Q: The target is a PaaI family thioesterase from Bacillaceae: MINERNYNLHSAFFNHLGIKREPNDNKNVIISLNTKEEHCNESGVLSNGIYYTLLDIALGTSITEMKNCFTITINMHVQVYENRYVEQLTCKGRSINITGNIGSGVGNIFDENGNHCASGSATFKIIPAGGERKY

The starting minibinder is: HFFDDFDAFDDYFRKLFLILFLADELLEEAKRKGEKKVKVTLRAGDIDFSFTIDVDNGSVTMNFPDGPEVEFDR

A model of the two together, with the target as the first chain:
């Protein structure tokens, strides 16, 4: 199903992804990325996978920062507005709701000039961490 | 078993990121074919997921199966 070339491309991209955590504002987890040519698809624009990945990370972190937990993505909706190469992306994400073992969040991505590049929302299954372990 | 859950969790992250980039490849192929909207349902091992791609709006909706079964001591 997933072949080695596609996996290696994503893994190499992930390994070279230079995501930096920025200080939170009052409402958002903030991460940034300085883009590189290897982040581009064969059309010469940024791979949309970058936007999806940034949102997944920022929104998931917005939940794990509030609880000692792990998150598993249930669904995600992403709207991408920019279809060109940009030099820097800043993703801001925040949790909307945490009820039981379900969390949700929304986020937005901006370029270096403050232009709105993408937006998204996601719902996560919350798995508590830090319980006692038996092996 | 917590050990099994941790291994499945690592494997889940690998698969999740590959799936996110698959969505991009599907979008790019839809553009090349001149398609406006695409719905795809795929199975990768035990994981079912689906994409709804709207090329005109530049949007993707992704749905993943329930995560791995996980049991934690509390």
């Amino acid at each position: 199903m997933i072949n080695e070339r596609n996996y290696n491309l994503h893994s190499a991209f992930f390994n070279h992804l230079g995501i930096k955590r920025e200080p939170n504002d009052n409402k958002n987890v903030i991460i940034s990325l300085n883009t590189k040519e290897e982040h581009c698809n064969e059309s010469g624009v940024l791979s949309n996978g970058i936007y999806y990945t940034l949102l997944d990370i920022a929104l998931g972190t917005s939940i794990t920062e509030m609880k000692n937990c792990f998150t598993i993505t249930i669904n995600m909706h992403v709207q991408v507005y920019e279809n060109r190469y940009v030099e820097q992306l800043t993703c801001k994400g925040r949790s909307i709701n945490i009820t039981g073992n379900i969390g949700s969040g929304v986020g937005n991505i901006f370029d270096e000039n403050g232009n709105h590049c993408a937006s998204g929302s996601a719902t996560f299954k919350i798995i508590p961490a830090g319980g006692e372990r038996k092996y | 078993h917590f050990f099994d859950d941790f291994d499945a969790f690592d494997d889940y992250f690998r698969k999740l990121f590959l799936i996110l980039f698959l969505a991009d490849e599907l979008l790019e192929e839809a553009k090349r074919k001149g398609e406006k909207k695409v719905k795809v349902t795929l199975r990768a091992g035990d994981i079912d997921f689906s994409f709804t791609i709207d090329v005109d709006n530049g949007s993707v909706t992704m749905n993943f199966p329930d995560g791995p079964e996980v049991e934690f001591d509390r």

A: Every structure and binding outcome here comes from computation, not measurement.

Q: How does binding shift, if at all, with binder histidine 1 to glutamine? This loop residue has no steady target contact.

A: Predicted binding shifts upward, making this design the incumbent, the base for further substitutions. The pose moves, but Gln1 has no steady partner either, so contacts don't explain the gain.

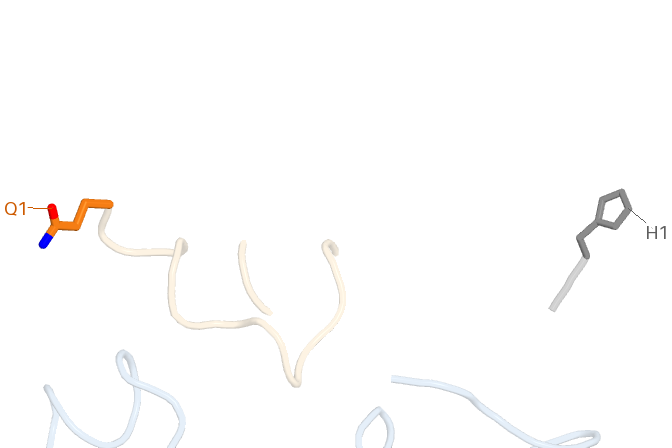
Histidine 1 to glutamine, old binder overlaid on the new pose; close-ups show old side chains gray, new ones orange and target residues, when near enough, blue. Each close-up shows one of several predicted models, with close polar atoms joined by dashes; the text follows the consensus of the predictions, so the two can differ.

Q: Does methionine 62 to tryptophan make the binder stick better? Met62, on strand 3, lies against target Tyr52 and Met76.

A: No, predicted binding is far worse. Trp62 keeps Tyr52 but stops packing against Met76, and the shifted binder loses a backbone hydrogen bond to target Val80. The double ring is probably too bulky.

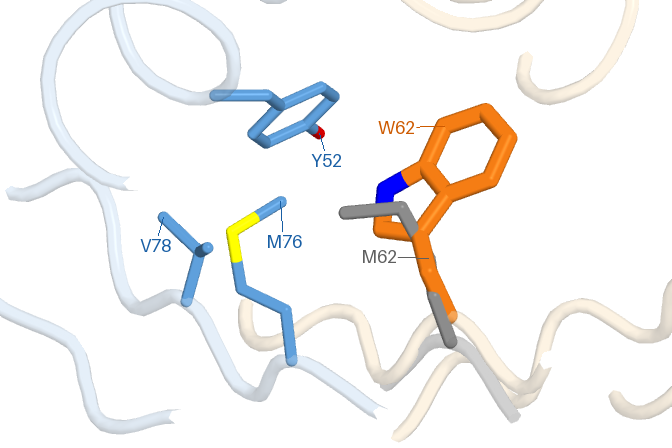
Methionine 62 to tryptophan, with target Tyr52, Met76 and Val78.

Q: Is complex formation favoured by alanine 8 to glutamate, phenylalanine 9 to tryptophan and methionine 62 to tyrosine? Of these, only Met62 steadily touches the target.

A: It is strongly disfavoured in the prediction. No reliable pose emerges, and no single substitution can be blamed.

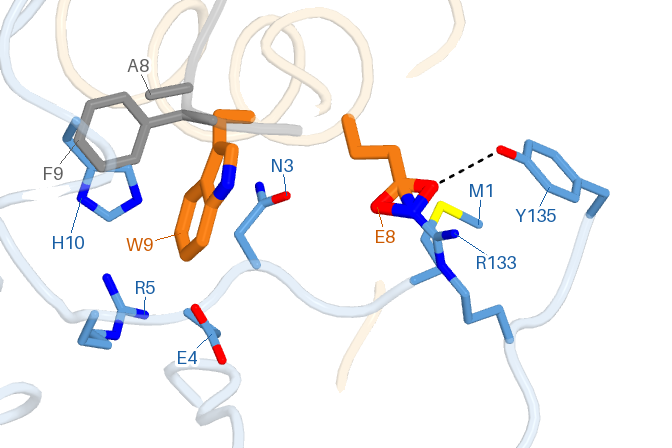
Alanine 8 to glutamate and phenylalanine 9 to tryptophan, with target residues including Glu4, Arg5 and His10.

Q: Is glutamate 28 to glutamine stronger than the incumbent? Glu28, on helix 1, hydrogen-bonds to target Ser43.

A: Yes, it is predicted stronger and is carried forward. The pose shifts, and Gln28 only grazes target Asn41 and Ser43. Removing the charge may help, though the contacts give no clear reason.

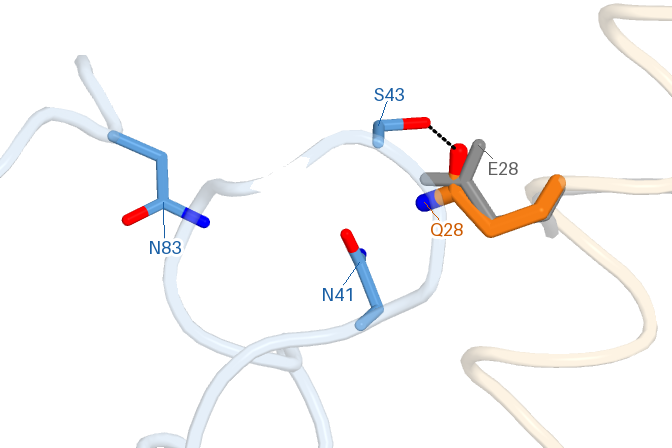
Glutamate 28 to glutamine, with target Asn41, Ser43 and Asn83.

Q: Could phenylalanine 6 to proline, aspartate 10 to glutamate and methionine 62 to leucine boost binding? The two helix residues lack steady contacts; Met62 meets target Tyr52 and Met76.

A: No, they reduce predicted binding. Leu62 keeps backbone pairing but loses that packing, perhaps through shorter reach. The helix substitutions may also contribute.

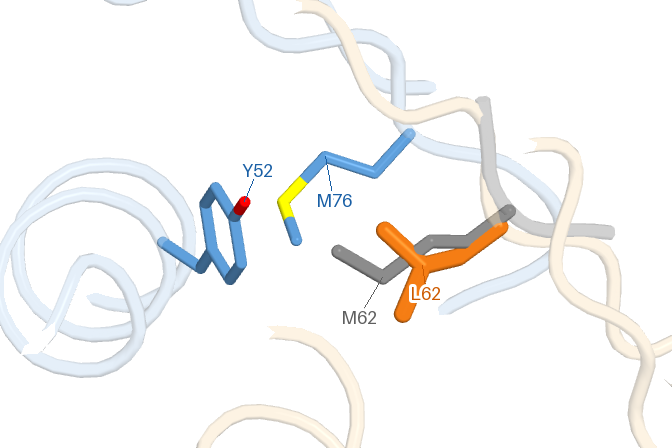
Methionine 62 to leucine, with target Tyr52 and Met76.

Q: Do phenylalanine 6 to threonine, leucine 20 to methionine and phenylalanine 72 to isoleucine compromise recognition? Helix residue Leu20 touches target Tyr52, Thr53 and Met76; loop residue Phe72 touches target Ile127.

A: No, predicted recognition is about the same, and the incumbent stays. Met20 trades Thr53 for target Asp56, Ile72 merely brushes Ile127, and Thr6 has no steady partner. Methionine plausibly preserves the hydrophobic fit.

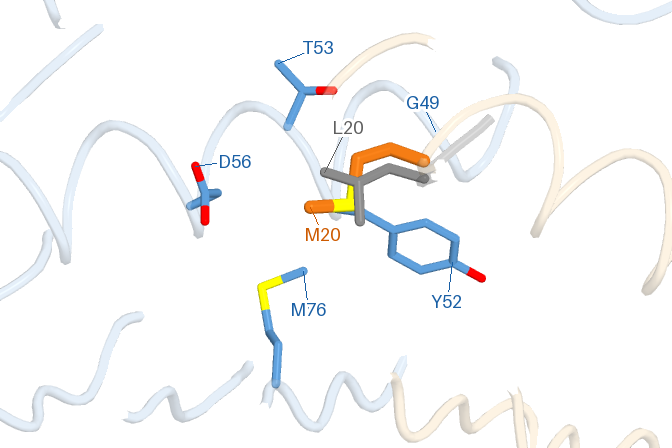
Leucine 20 to methionine, with target Tyr52, Asp56 and Met76.

Q: How does binding shift with methionine 62 to asparagine, facing target Tyr52 and Met76, plus aspartate 66 to tryptophan, a loop position without steady contacts?

A: Predicted binding falls sharply, leaving no trustworthy pose. A short polar side chain probably suits that hydrophobic patch poorly, but Trp66 could share the blame.

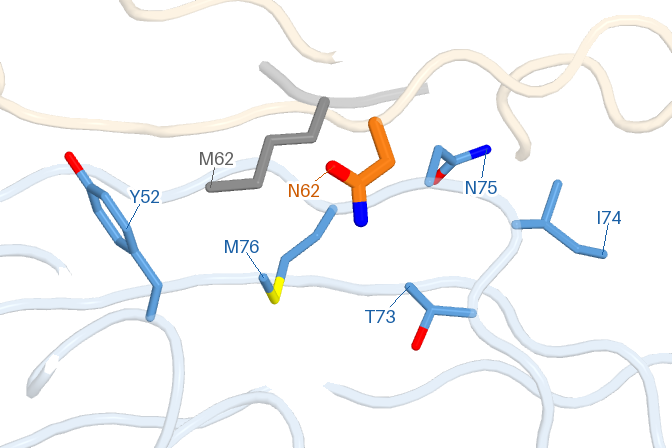
Methionine 62 to asparagine, overlaid on the earlier pose, with target Tyr52, Ile74 and Met76.

Q: Does leucine 20 to arginine, where leucine meets target Tyr52, Thr53 and Met76, make the binder stick better?

A: No, modelled binding is far worse. Arg20 forms a salt bridge with target Asp56, but the pose moves and the Thr53 and Met76 contacts disappear. Burying a charge likely costs more than the bridge repays.

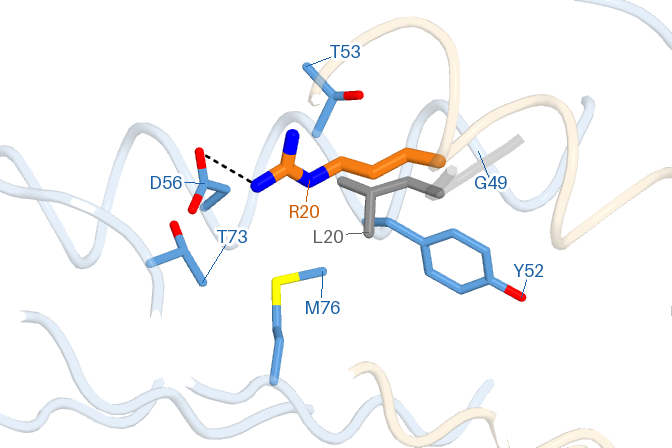
Leucine 20 to arginine, with target Tyr52, Asp56 and Met76.

Q: Is complex formation favoured by aspartate 10 to tryptophan? Asp10 has no steady partner.

A: It is predicted to be disfavoured. Trp10 does reach target Phe13, so the contacts leave the decline unexplained.

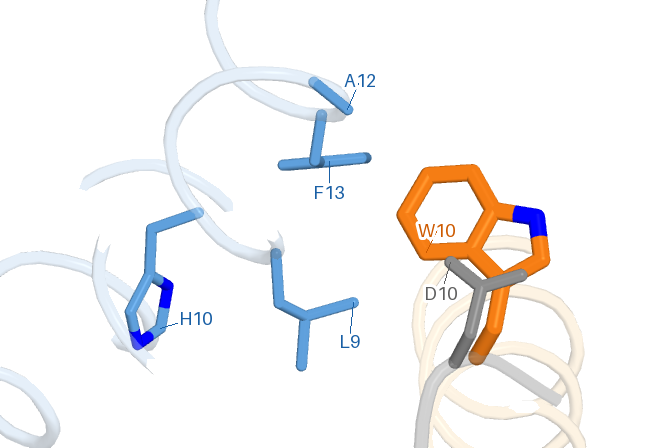
Aspartate 10 to tryptophan, with target His10, Ala12 and Phe13.

Q: Is a design with leucine 20 to phenylalanine and methionine 62 to phenylalanine stronger? Both old residues rest on target Tyr52 and Met76.

A: Yes, it is predicted stronger and becomes the incumbent. Both rings keep those partners, and Phe20 adds target Asp56. They probably fill the patch more fully, though neither is tested alone.

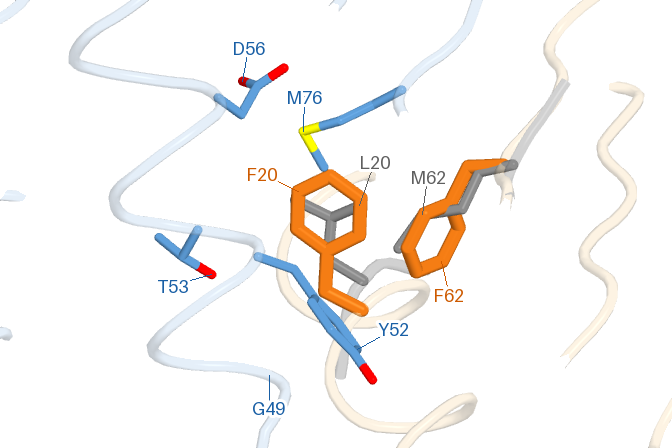
Leucine 20 and methionine 62 to phenylalanine, with target Tyr52, Asp56 and Met76.

Q: Could phenylalanine 6 to glutamate, arginine 14 to alanine and glycine 58 to asparagine boost binding? Respectively, the old residues graze target Ser11, touch Phe13 and pair with Val80's backbone.

A: No, computed binding stays level, so they aren't kept. Glu6 skims target His10, Ala14 still touches Phe13, and Asn58 adds packing against Val80. The preserved backbone pairing may matter more.

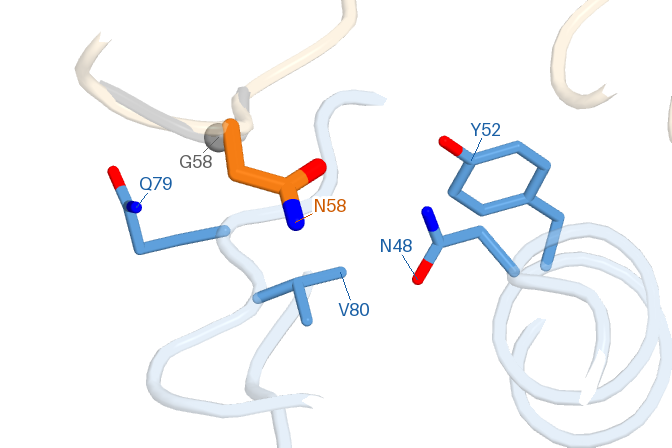
Glycine 58 to asparagine, with target Gln79 and Val80.

Q: Do aspartate 24 to serine and leucine 27 to valine compromise recognition? From the helix, Asp24 hydrogen-bonds to target Asn41, Ser47 and the Asn48 backbone; Leu27 just brushes Asn48.

A: Yes, predicted recognition suffers badly. Of those bonds, Ser24 keeps only the one to Ser47, while Val27 grazes target Tyr52. The broken polar network is the likelier cause, though it isn't isolated.

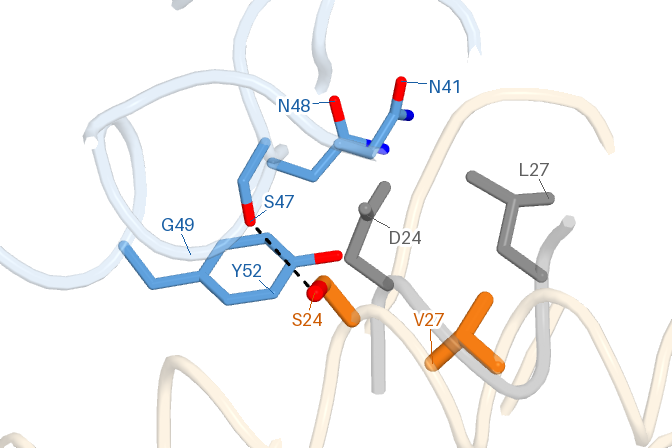
Aspartate 24 to serine and leucine 27 to valine, with target Asn41, Ser47, Asn48 and Tyr52.

Q: How does binding shift with phenylalanine 2 to histidine, phenylalanine 9 to tyrosine and phenylalanine 13 to glutamine? Phe2 lacks steady contacts, Phe9 touches target Phe70, and binder Phe13 meets target Phe13, Phe14, Thr53 and Ile57.

A: Predicted binding rises, and all three are carried forward. Tyr9 keeps Phe70, adds target Tyr7 and hydrogen-bonds to Thr71; binder Asp10 now bonds to Tyr7. Gln13 retains only the phenylalanines, and His2 remains unengaged. The new hydroxyl may help anchor the helix, but credit belongs to the set.

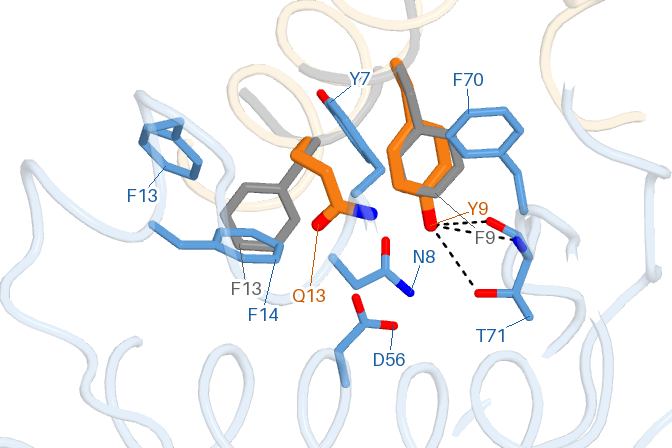
Phenylalanine 9 to tyrosine and phenylalanine 13 to glutamine, with target Tyr7, Phe13, Phe70 and Thr71.

Q: Do aspartate 24 to phenylalanine and asparagine 57 to glutamine make it stick better? Asp24 holds its polar network, and loop residue Asn57 makes a backbone bond to target Gln79.

A: No, predicted binding worsens. Gln57 keeps its bond, while Phe24 lies against target Val45, Ser47 and Asn48 without hydrogen bonds. Packing seems a poor replacement for them.

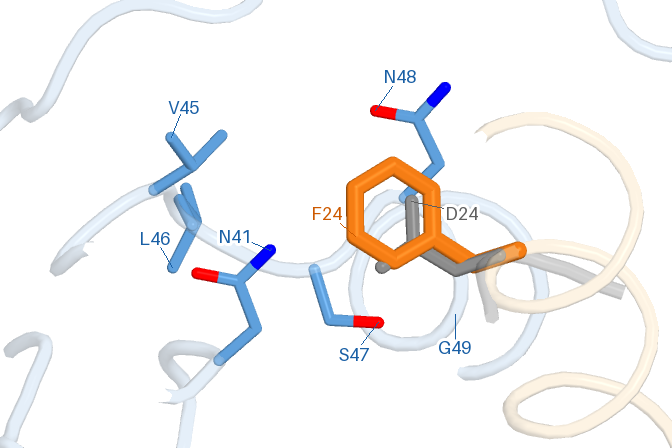
Aspartate 24 to phenylalanine, with target Asn41, Val45, Ser47 and Asn48.

Q: Is complex formation favoured by serine 59 to threonine? This strand 3 residue touches target Gln79.

A: Predicted formation is essentially unaffected, so serine stays. Thr59 also reaches target His77, apparently adding little.

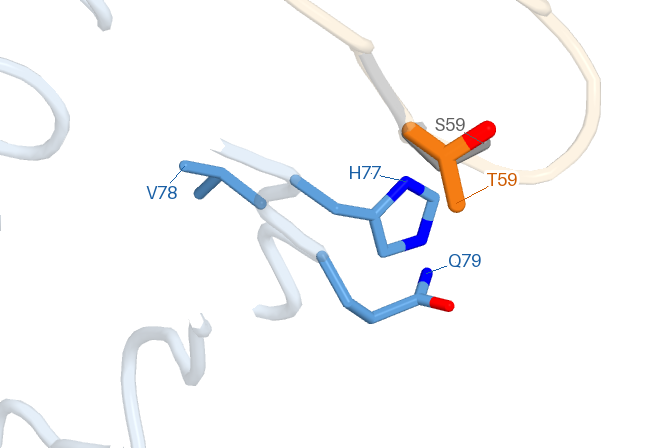
Serine 59 to threonine, with target His77, Val78 and Gln79.

Q: Is phenylalanine 6 to proline alone stronger than the incumbent? Phe6 now contacts target Tyr7 and Phe70.

A: No, it is predicted equivalent and isn't kept. Pro6 loses both contacts, suggesting they are dispensable.

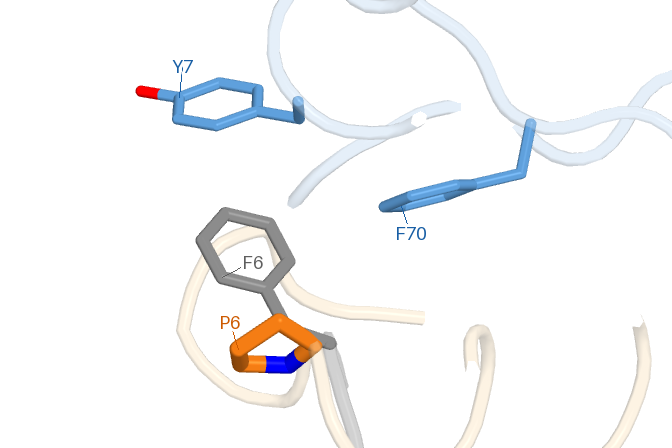
Phenylalanine 6 to proline, with target Tyr7 and Phe70.

Q: Could aspartate 5 to lysine boost binding? This helix residue leans on target Phe70.

A: No, binding is expected to stay level, and the incumbent stands. Lys5 keeps Phe70 and adds a salt bridge to target Glu4, perhaps too exposed to matter.

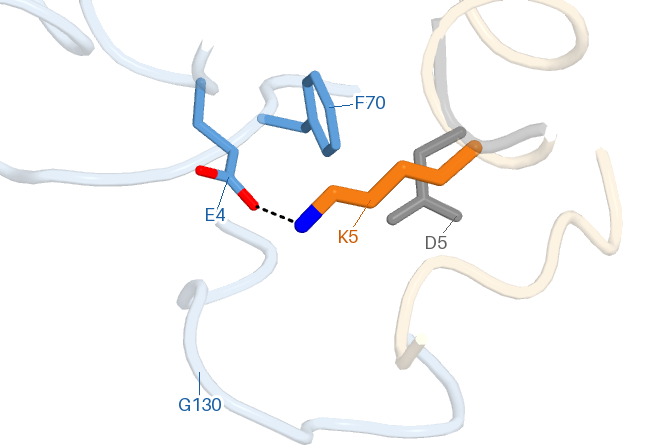
Aspartate 5 to lysine, with target Glu4, Phe70 and Gly130.

Q: Does serine 50 to aspartate compromise recognition? Ser50, on strand 2, has no steady target contact.

A: Yes, predicted recognition weakens. Asp50 has no partner either, yet binder Asp10 loses contact with target Phe13 and a backbone bond to Tyr7. Any link is indirect and unexplained.

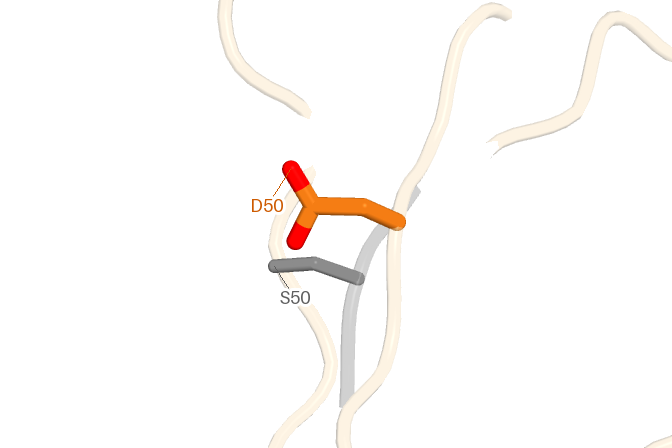
Serine 50 to aspartate, with no target residue near enough to draw.

Q: Which design comes out best?

A: The one carrying Gln1, His2, Tyr9, Gln13, Phe20, Gln28 and Phe62. It is predicted to bind far better than the start, with a confidently modelled interface: QHFDDFDAYDDYQRKLFLIFFLADELLQEAKRKGEKKVKVTLRAGDIDFSFTIDVDNGSVTFNFPDGPEVEFDR

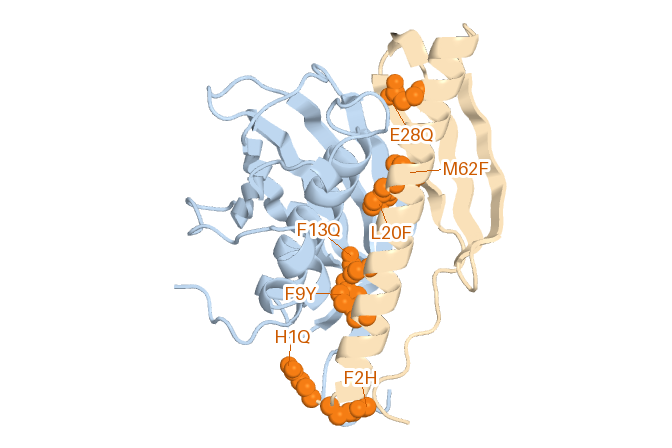
The final complex, target pale blue and binder pale orange, with side chains differing from the start as orange spheres.

Q: What does this target want from a binder?

A: The predictions favour a paired strand beside a well-packed helix. Binder residues 58, 60, 62 and 64 pair their backbones with target Val80, Val78, Met76 and Ile74. Positions 20 and 62 suit hydrophobic side chains against target Tyr52 and Met76, with two phenylalanines the best combination tried. Position 24 favours aspartate, bonding to target Asn41, Ser47 and Asn48. Tyrosine at 9, reaching target Thr71, belongs to a favoured set.

The predictions disfavour tryptophan at 62 or 10, arginine at 20 and aspartate at 50, along with combinations that replace Asp24 or put leucine, tyrosine or asparagine at 62. An added contact or salt bridge alone does not ensure better predicted binding.